# Substitutions in a minibinder against the prophage CPZ-55 integrase

The target was this prophage CPZ-55 integrase sequence from Enterobacterales: MRLTDIAVKSAKPSDKQIKLSDGKGLYLLVHPNGSKYWQAAYRFDGKQKVFSIGTYPSVSLSEARTSLLEMKSLLANGVEVDPLQQKKL

The starting design was a helical minibinder of 90 residues: SEEEEEEREMAELMAKRLMSMLRAGDKGEAKKMLLRFIGPRVFERAGNIVLDDELFEKLSKMSKKELFNFIMGLFKKKREIEAEEAAEAQ

A model of the two together, with the target as the first chain:
């Protein structure tokens, strides 16, 4: 289920970090201190990874969705041709 | 850290795309991408990085590795600004 602007604005912190999913890998992370961040989950080289988009409300729900799409476009273009990629993990 | 590793991966992808945009003369698209992933406040608060024609002309002459390093510097500033804002919100 997709988030609404109201759900994002009204999300309250708790003792634990809370992840509110918008779908397609986009989350609002609600930190116990009240901070809200947009994170985008993606897969790279078979591993699940997370990229931090920015903080709410500086980054709106619609802006976060646009950033997710741009991130997926970058991933689609870069997957098979990255000669500088190193396996340091 | 894992966050820094993920920033490096994203910066590599962004450097590749930025190089392509600048070679094609798509300065508007390059500016949109940088503002999207880095955020306008890095450019507003840092004060020493202006997204103008002079900057993009310099970037267009950079190698992919040089662009990667430029972008990594922007991510570092983004983290610093976000940390300052979290402290100010207290």
């Amino acid at each position: 289920m997709r988030l609404t602007d109201i759900a994002v604005k009204s999300a309250k912190p708790s003792d634990k970090q809370i992840k509110l999913s918008d779908g397609k890998g986009l989350y609002l992370l609600v930190h116990p201190n009240g901070s809200k961040y947009w994170q985008a989950a993606y897969r790279f080289d078979g591993k699940q990874k997370v990229f931090s988009i920015g903080t709410y409300p500086s980054v709106s729900l619609s802006e976060a969705r646009t950033s997710l799409l741009e991130m997926k476009s970058l991933l689609a273009n870069g997957v098979e041709v990255d000669p500088l990629q190193q396996k340091k993990l | 850290s894992e966050e820094e590793e993920e920033e490096r991966e994203m910066a590599e992808l962004m450097a590749k795309r930025l190089m392509s945009m600048l070679r094609a003369g798509d300065k508007g698209e390059a500016k949109k991408m940088l503002l999207r992933f880095i955020g306008p406040r890095v450019f507003e608060r840092a004060g020493n990085i202006v997204l103008d024609d002079e900057l993009f002309e310099k970037l267009s002459k950079m190698s992919k590795k040089e662009l990667f390093n430029f972008i990594m510097g922007l991510f570092k500033k983004k983290r610093e600004i976000e940390a300052e804002e979290a402290a100010e919100a207290q």

The site on the target combined strands, carrying Y42, F44 and K49 through T55, with a loop at P57 to V59 and a helical surface running from E63 to G78. It mixed hydrophobic side chains, such as F51, M71 and L74, with polar and charged ones. All structures and effects on binding described here were computed, and none was measured.

Each variant was compared with the reference, the best design up to that point. The first reference was the starting design, which could not be placed on the target with confidence.

## Variant 1: E9->K/R36->Y

E9->K/R36->Y was computed to be unfavorable. It reversed a charge on binder helix 1 and put an aromatic ring on helix 2, but the pose stayed uncertain, leaving no contacts to interpret.

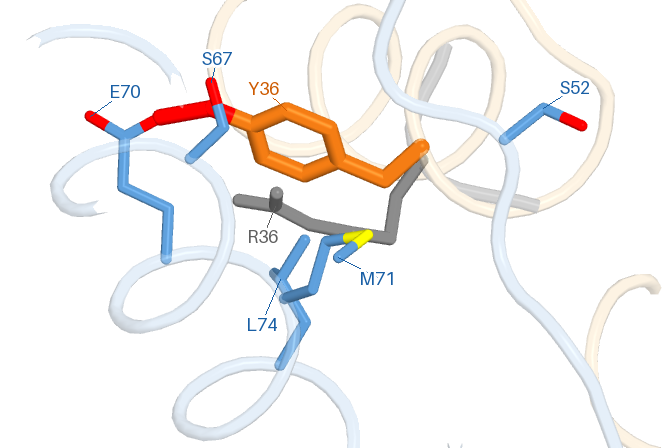
R36->Y near target S67, E70, M71 and L74, with the old binder laid onto the new pose (old side chain gray, new orange, target residues blue). Only one of the repeated predictions is pictured each time, with dashes for its possible hydrogen bonds; the description keeps to bonds found in a majority of the models.

## Variant 2: E85->Y

E85->Y was inferior by the score. Trading an acid for an aromatic side chain on binder helix 5 did not establish a reliable pose.

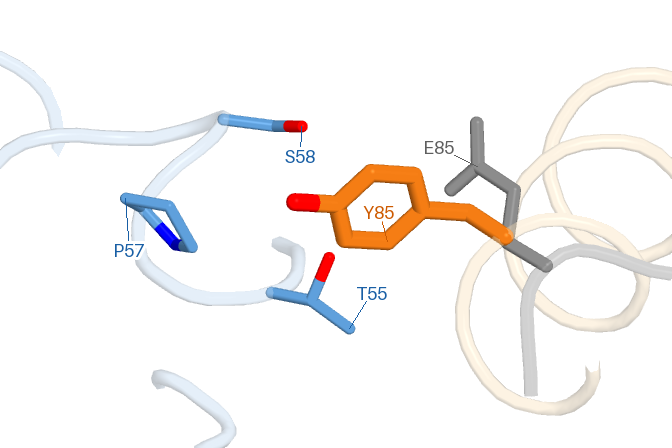
E85->Y beside target T55, P57 and S58.

## Variant 3: E9->R/E12->L/R17->M

E9->R/E12->L/R17->M was computed to be unfavorable. Binder helix 1 became less acidic and more hydrophobic, yet its placement remained unresolved.

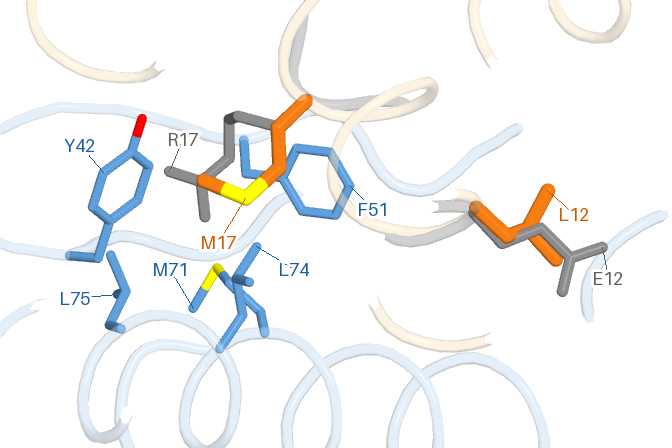
R17->M and E12->L near target Y42, F51, M71, L74 and L75, with the old binder laid onto the new pose.

## Variant 4: R36->H

By the score, R36->H was inferior to the reference. A shorter, largely neutral imidazole replaced the arginine on binder helix 2, and no dependable interface emerged.

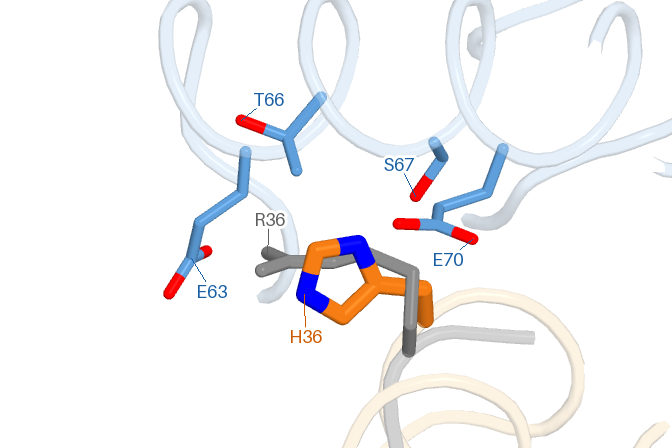
R36->H with target E63, T66, S67 and E70.

## Variant 5: L13->D

L13->D was computed to be unfavorable, so the starting design remained the reference. Aspartate is a poor helix former and may have disturbed binder helix 1, though there was no trustworthy pose to examine.

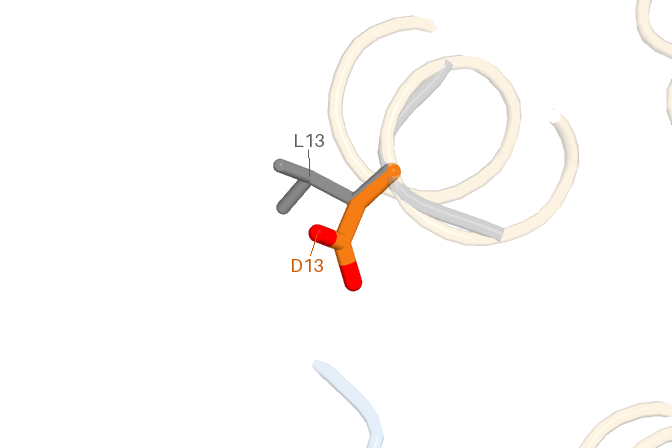
L13->D, with the old binder laid onto the new pose and no target residue close enough to draw.

## Variant 6: E6->N/R36->H/E85->Y

E6->N/R36->H/E85->Y was far superior by the score and became the reference. The binder now had a well-defined pose. Its N6 lay against target K49 and hydrogen-bonded to the backbone of V50. Binder H36 sat on target T66, S67 and E70, bonding to S67 through both backbone and side chain. Binder Y85 rested against target S35, Y37 and T55 and hydrogen-bonded to the target backbone at K36 and Y56.

R36->H and E85->Y had each lost alone, and E6->N was never tried alone. The asparagine therefore appeared necessary in this combination, but may not have been sufficient.

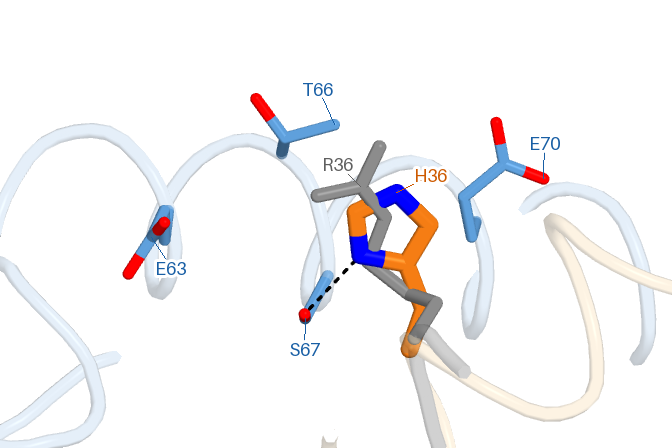
R36->H among target E63, T66, S67 and E70.

## Variant 7: H36->F/A89->I

H36->F/A89->I was computed to be strongly unfavorable. Binder F36 kept the histidine's neighbors and backbone hydrogen bond, but its ring could not bond to target S67. Binder I89 touched target G34 and S35, where alanine had touched N33 and S35. The missing polar group was a plausible cause, although the isoleucine could have contributed.

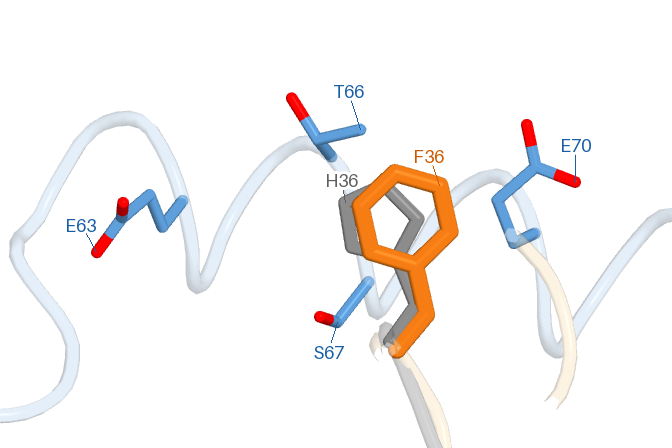
H36->F with target E63, T66, S67 and E70.

## Variant 8: F75->Y

F75->Y was far inferior by the score. Binder F75 had leaned against target F51, and with the added hydroxyl the whole pose became uncertain. This nonpolar contact probably had no room or bonding partner for a polar group.

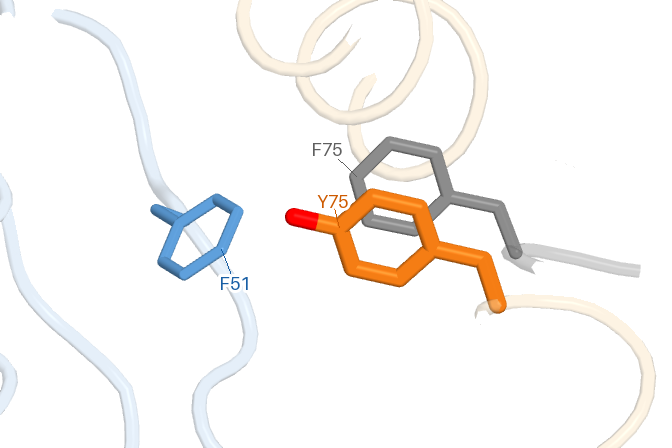
F75->Y next to target F51.

## Variant 9: F37->L/K78->M

F37->L/K78->M was computed to be unfavorable. Binder F37 had spanned target F51, E70, M71 and L74, whereas the shorter leucine reached only E70 and M71. Binder K78 had hydrogen-bonded to the backbone of target S52 and I53, while methionine merely grazed I53. The pose shifted, creating contacts elsewhere but breaking the side-chain bond from binder H36 to target S67. Either substitution could have been responsible.

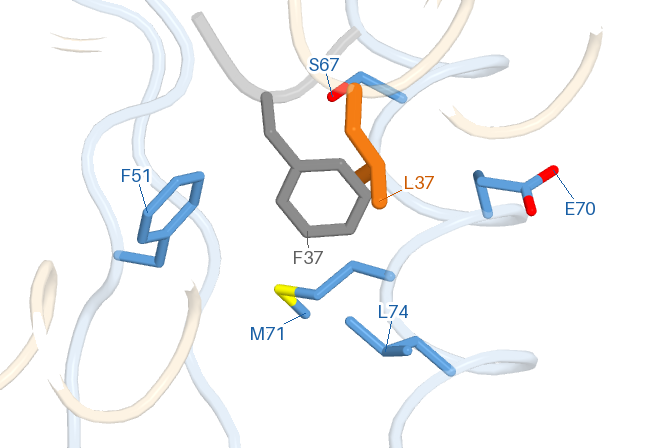
F37->L with target F51, S67, E70, M71 and L74.

## Variant 10: H36->T/F75->M/Q90->N

H36->T/F75->M/Q90->N proved inferior by the score. Binder T36 retained only the contact with target T66 and the backbone bond to S67. Binder M75 hardly reached target F51, and binder N90 lost the glutamine's contact with target N33. The binder moved, gaining contacts with target E70, L74 and L75 but losing hydrogen bonds from its own K78 and Y85. The gains apparently did not offset the losses.

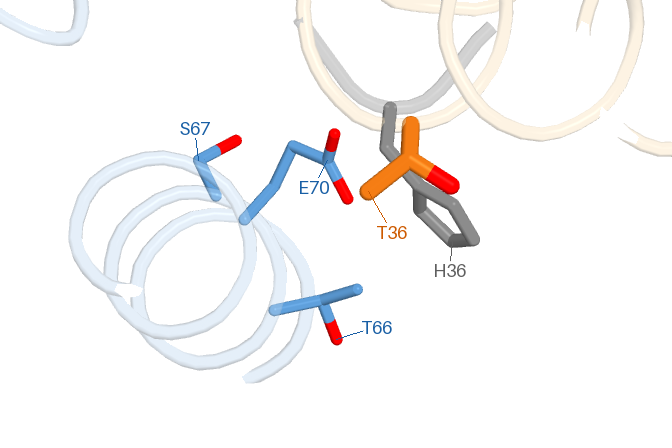
H36->T near target T66, S67 and E70, with the old binder laid onto the new pose.

## Variant 11: N6->R/H36->Y

N6->R/H36->Y was computed to be highly unfavorable. Larger side chains replaced compact hydrogen-bonding ones, and the binder could no longer be placed reliably. Arginine may have been repelled by target K49, or tyrosine may have crowded the target helix near S67.

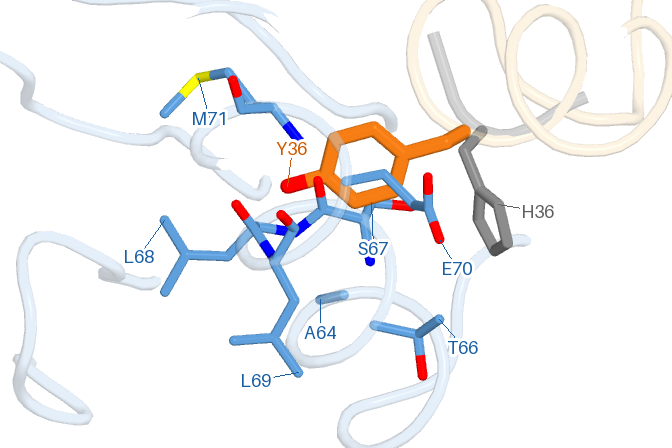
H36->Y near target T66, S67, E70 and M71, with the variant laid onto the earlier design's pose.

## Variant 12: N6->D

By the score, N6->D was far inferior. The defined pose disappeared, even though target K49 offered a nearby positive charge. Aspartate matches asparagine in size but lacks its hydrogen-bond donor, suggesting that the bond to the target V50 backbone needed the amide. The uncertain poses of all designs with binder E6 fitted this reading.

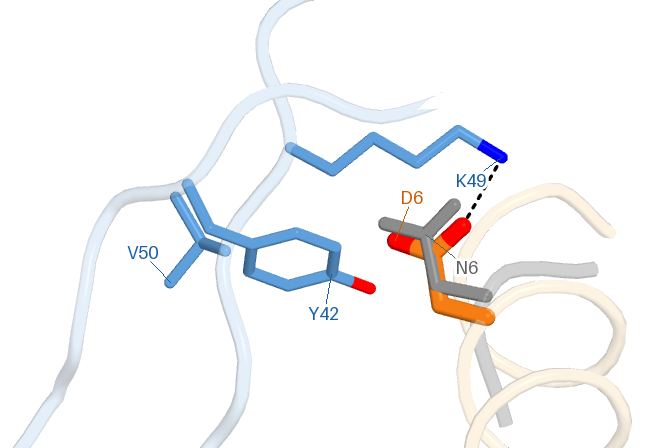
N6->D with target Y42, K49 and V50.

## Variant 13: R17->Q

R17->Q was computed to be strongly unfavorable. Binder R17 had lain along target L74 and N77, but the shorter glutamine met only L74. Farther away, binder H36 lost its side-chain hold on target S67, and binder Y85 exchanged target S35 for S58. The cost may thus have been spread across the interface.

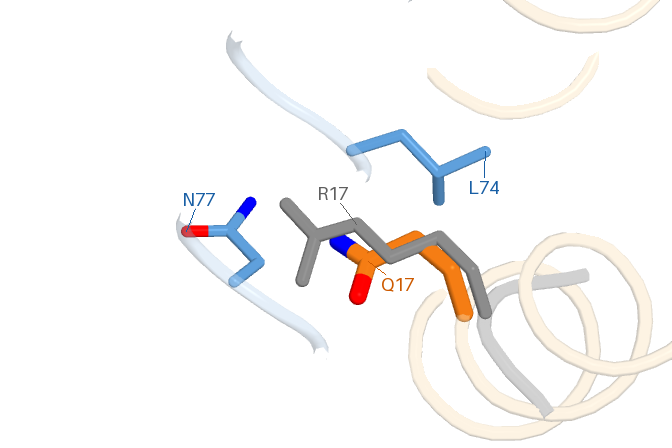
R17->Q beside target L74 and N77.

## Variant 14: K78->E/E82->I

K78->E/E82->I was far inferior by the score. Binder K78 had bonded to the backbone of target S52 and I53, and binder E82 had touched target T55. With both replaced, no credible pose remained. Glutamate cannot donate hydrogen bonds as lysine does, but its effect could not be separated from the isoleucine's.

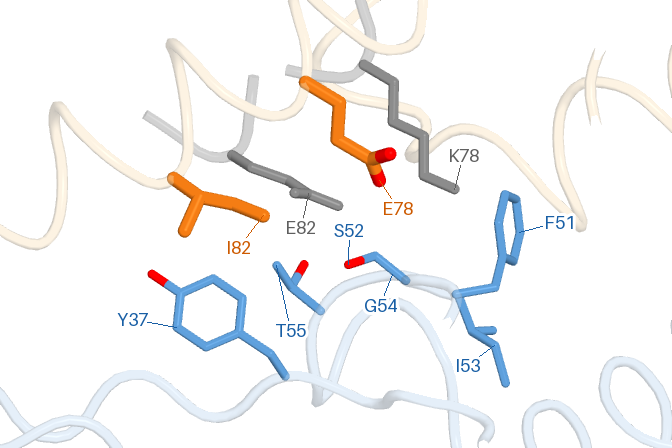
K78->E/E82->I with target Y37 and F51 through T55.

## Variant 15: R17->Q/F37->M

R17->Q/F37->M was computed to be favorable, and both substitutions passed into the reference. Binder M37 kept the phenylalanine's contacts with target F51, E70, M71 and L74, and binder Q17 now reached both target L74 and N77. Binder M14 replaced L13 against target L74, binder M33 met target E70, and binder H36 moved its side-chain hydrogen bond from target S67 to E70.

Since R17->Q alone had lost heavily, F37->M accounted for the recovery. Long, flexible methionine perhaps preserved the hydrophobic contact while letting the helices resettle. Whether the glutamine added anything remained unknown.

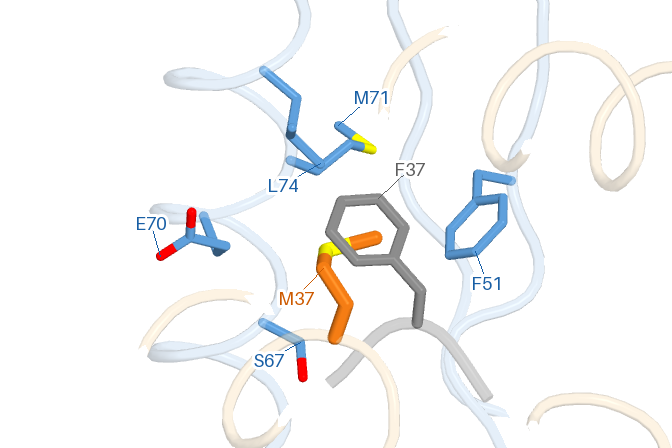
F37->M among target F51, S67, E70, M71 and L74.

## Variant 16: E9->D/R41->V

E9->D/R41->V was computed to be highly unfavorable. Binder D9 preserved the salt bridge to target K49 and added a contact with F44. Binder R41, on helix 3, had formed a salt bridge with target E63 and a hydrogen bond to the S58 backbone, whereas valine made no lasting contact. That loss seemed the likelier cause, though neither substitution was tested alone.

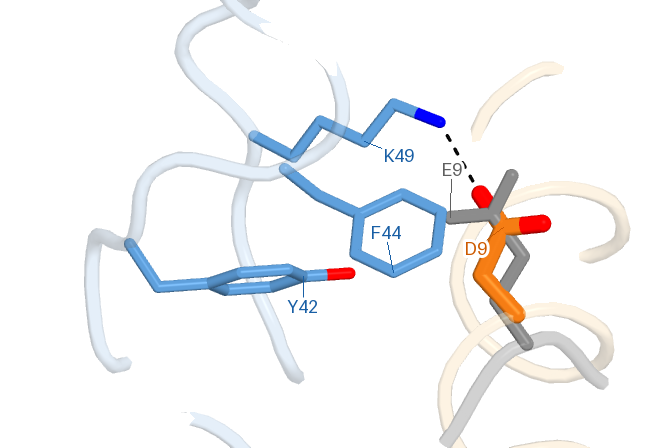
E9->D with target Y42, F44 and K49.

## Variant 17: H36->N

H36->N was superior by the score and became the reference. Like the histidine, binder N36 touched target T66 and E70, bonded to S67 through its backbone and hydrogen-bonded to E70. Elsewhere, binder E3 gained a contact with target S52. The smaller amide may have fitted more easily, but the unchanged local contacts did not explain the gain.

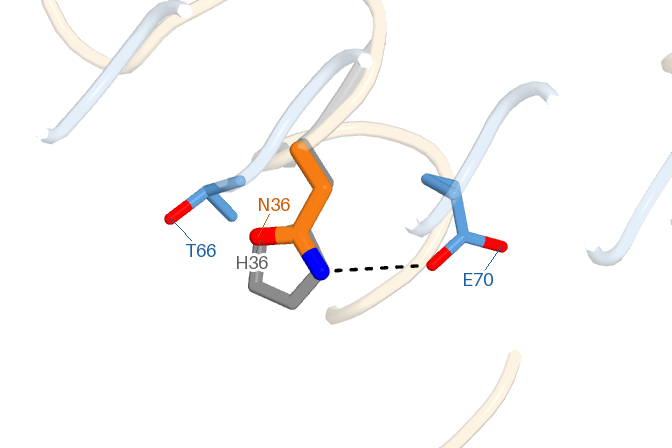
H36->N beside target T66 and E70.

## The final design: E6->N/R17->Q/R36->N/F37->M/E85->Y

Variant 17 was the best overall, far superior to the start by the score and with a confidently predicted interface.

Its sequence was: SEEEENEREMAELMAKQLMSMLRAGDKGEAKKMLLNMIGPRVFERAGNIVLDDELFEKLSKMSKKELFNFIMGLFKKKREIEAEYAAEAQ

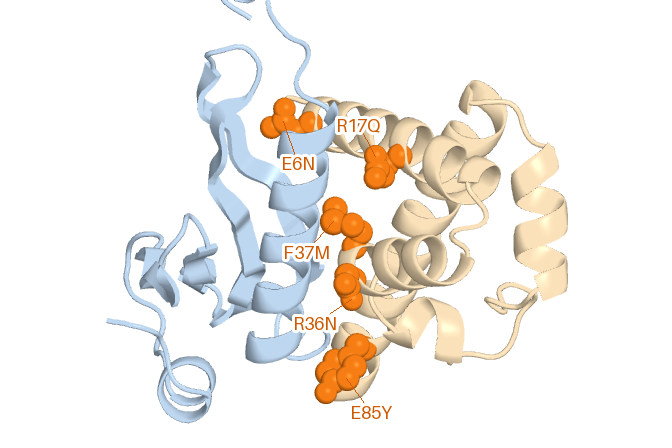
The final complex, with the target pale blue, the binder pale orange and side chains that differ from the start as orange spheres.

## What this target wants from a binder

The predictions favored a hydrophobic center, with binder M10, M14, M37 and F75 together covering target Y42, F51, M71 and L74. Methionine suited binder position 37, at least alongside Q17, and position 75 preferred phenylalanine to tyrosine.

Around that center they favored well-matched polar groups: a neutral amide at binder position 6 for the target V50 backbone, and a compact hydrogen-bonding residue at binder position 36 for target E70. Binder E9 and R41 supplied opposite charges for target K49 and E63. On helix 5, binder E82 bonded to the target T55 backbone, and binder Y85 ended up against target P57 and S58.

The predictions argued most clearly against an acid at binder position 6, a hydroxyl at 75, and glutamine at 17 while phenylalanine remained at 37. Less certainly, because these came in combinations, they disfavored phenylalanine, tyrosine or threonine at binder position 36, leucine at 37, and removal of the binder's R41 or K78.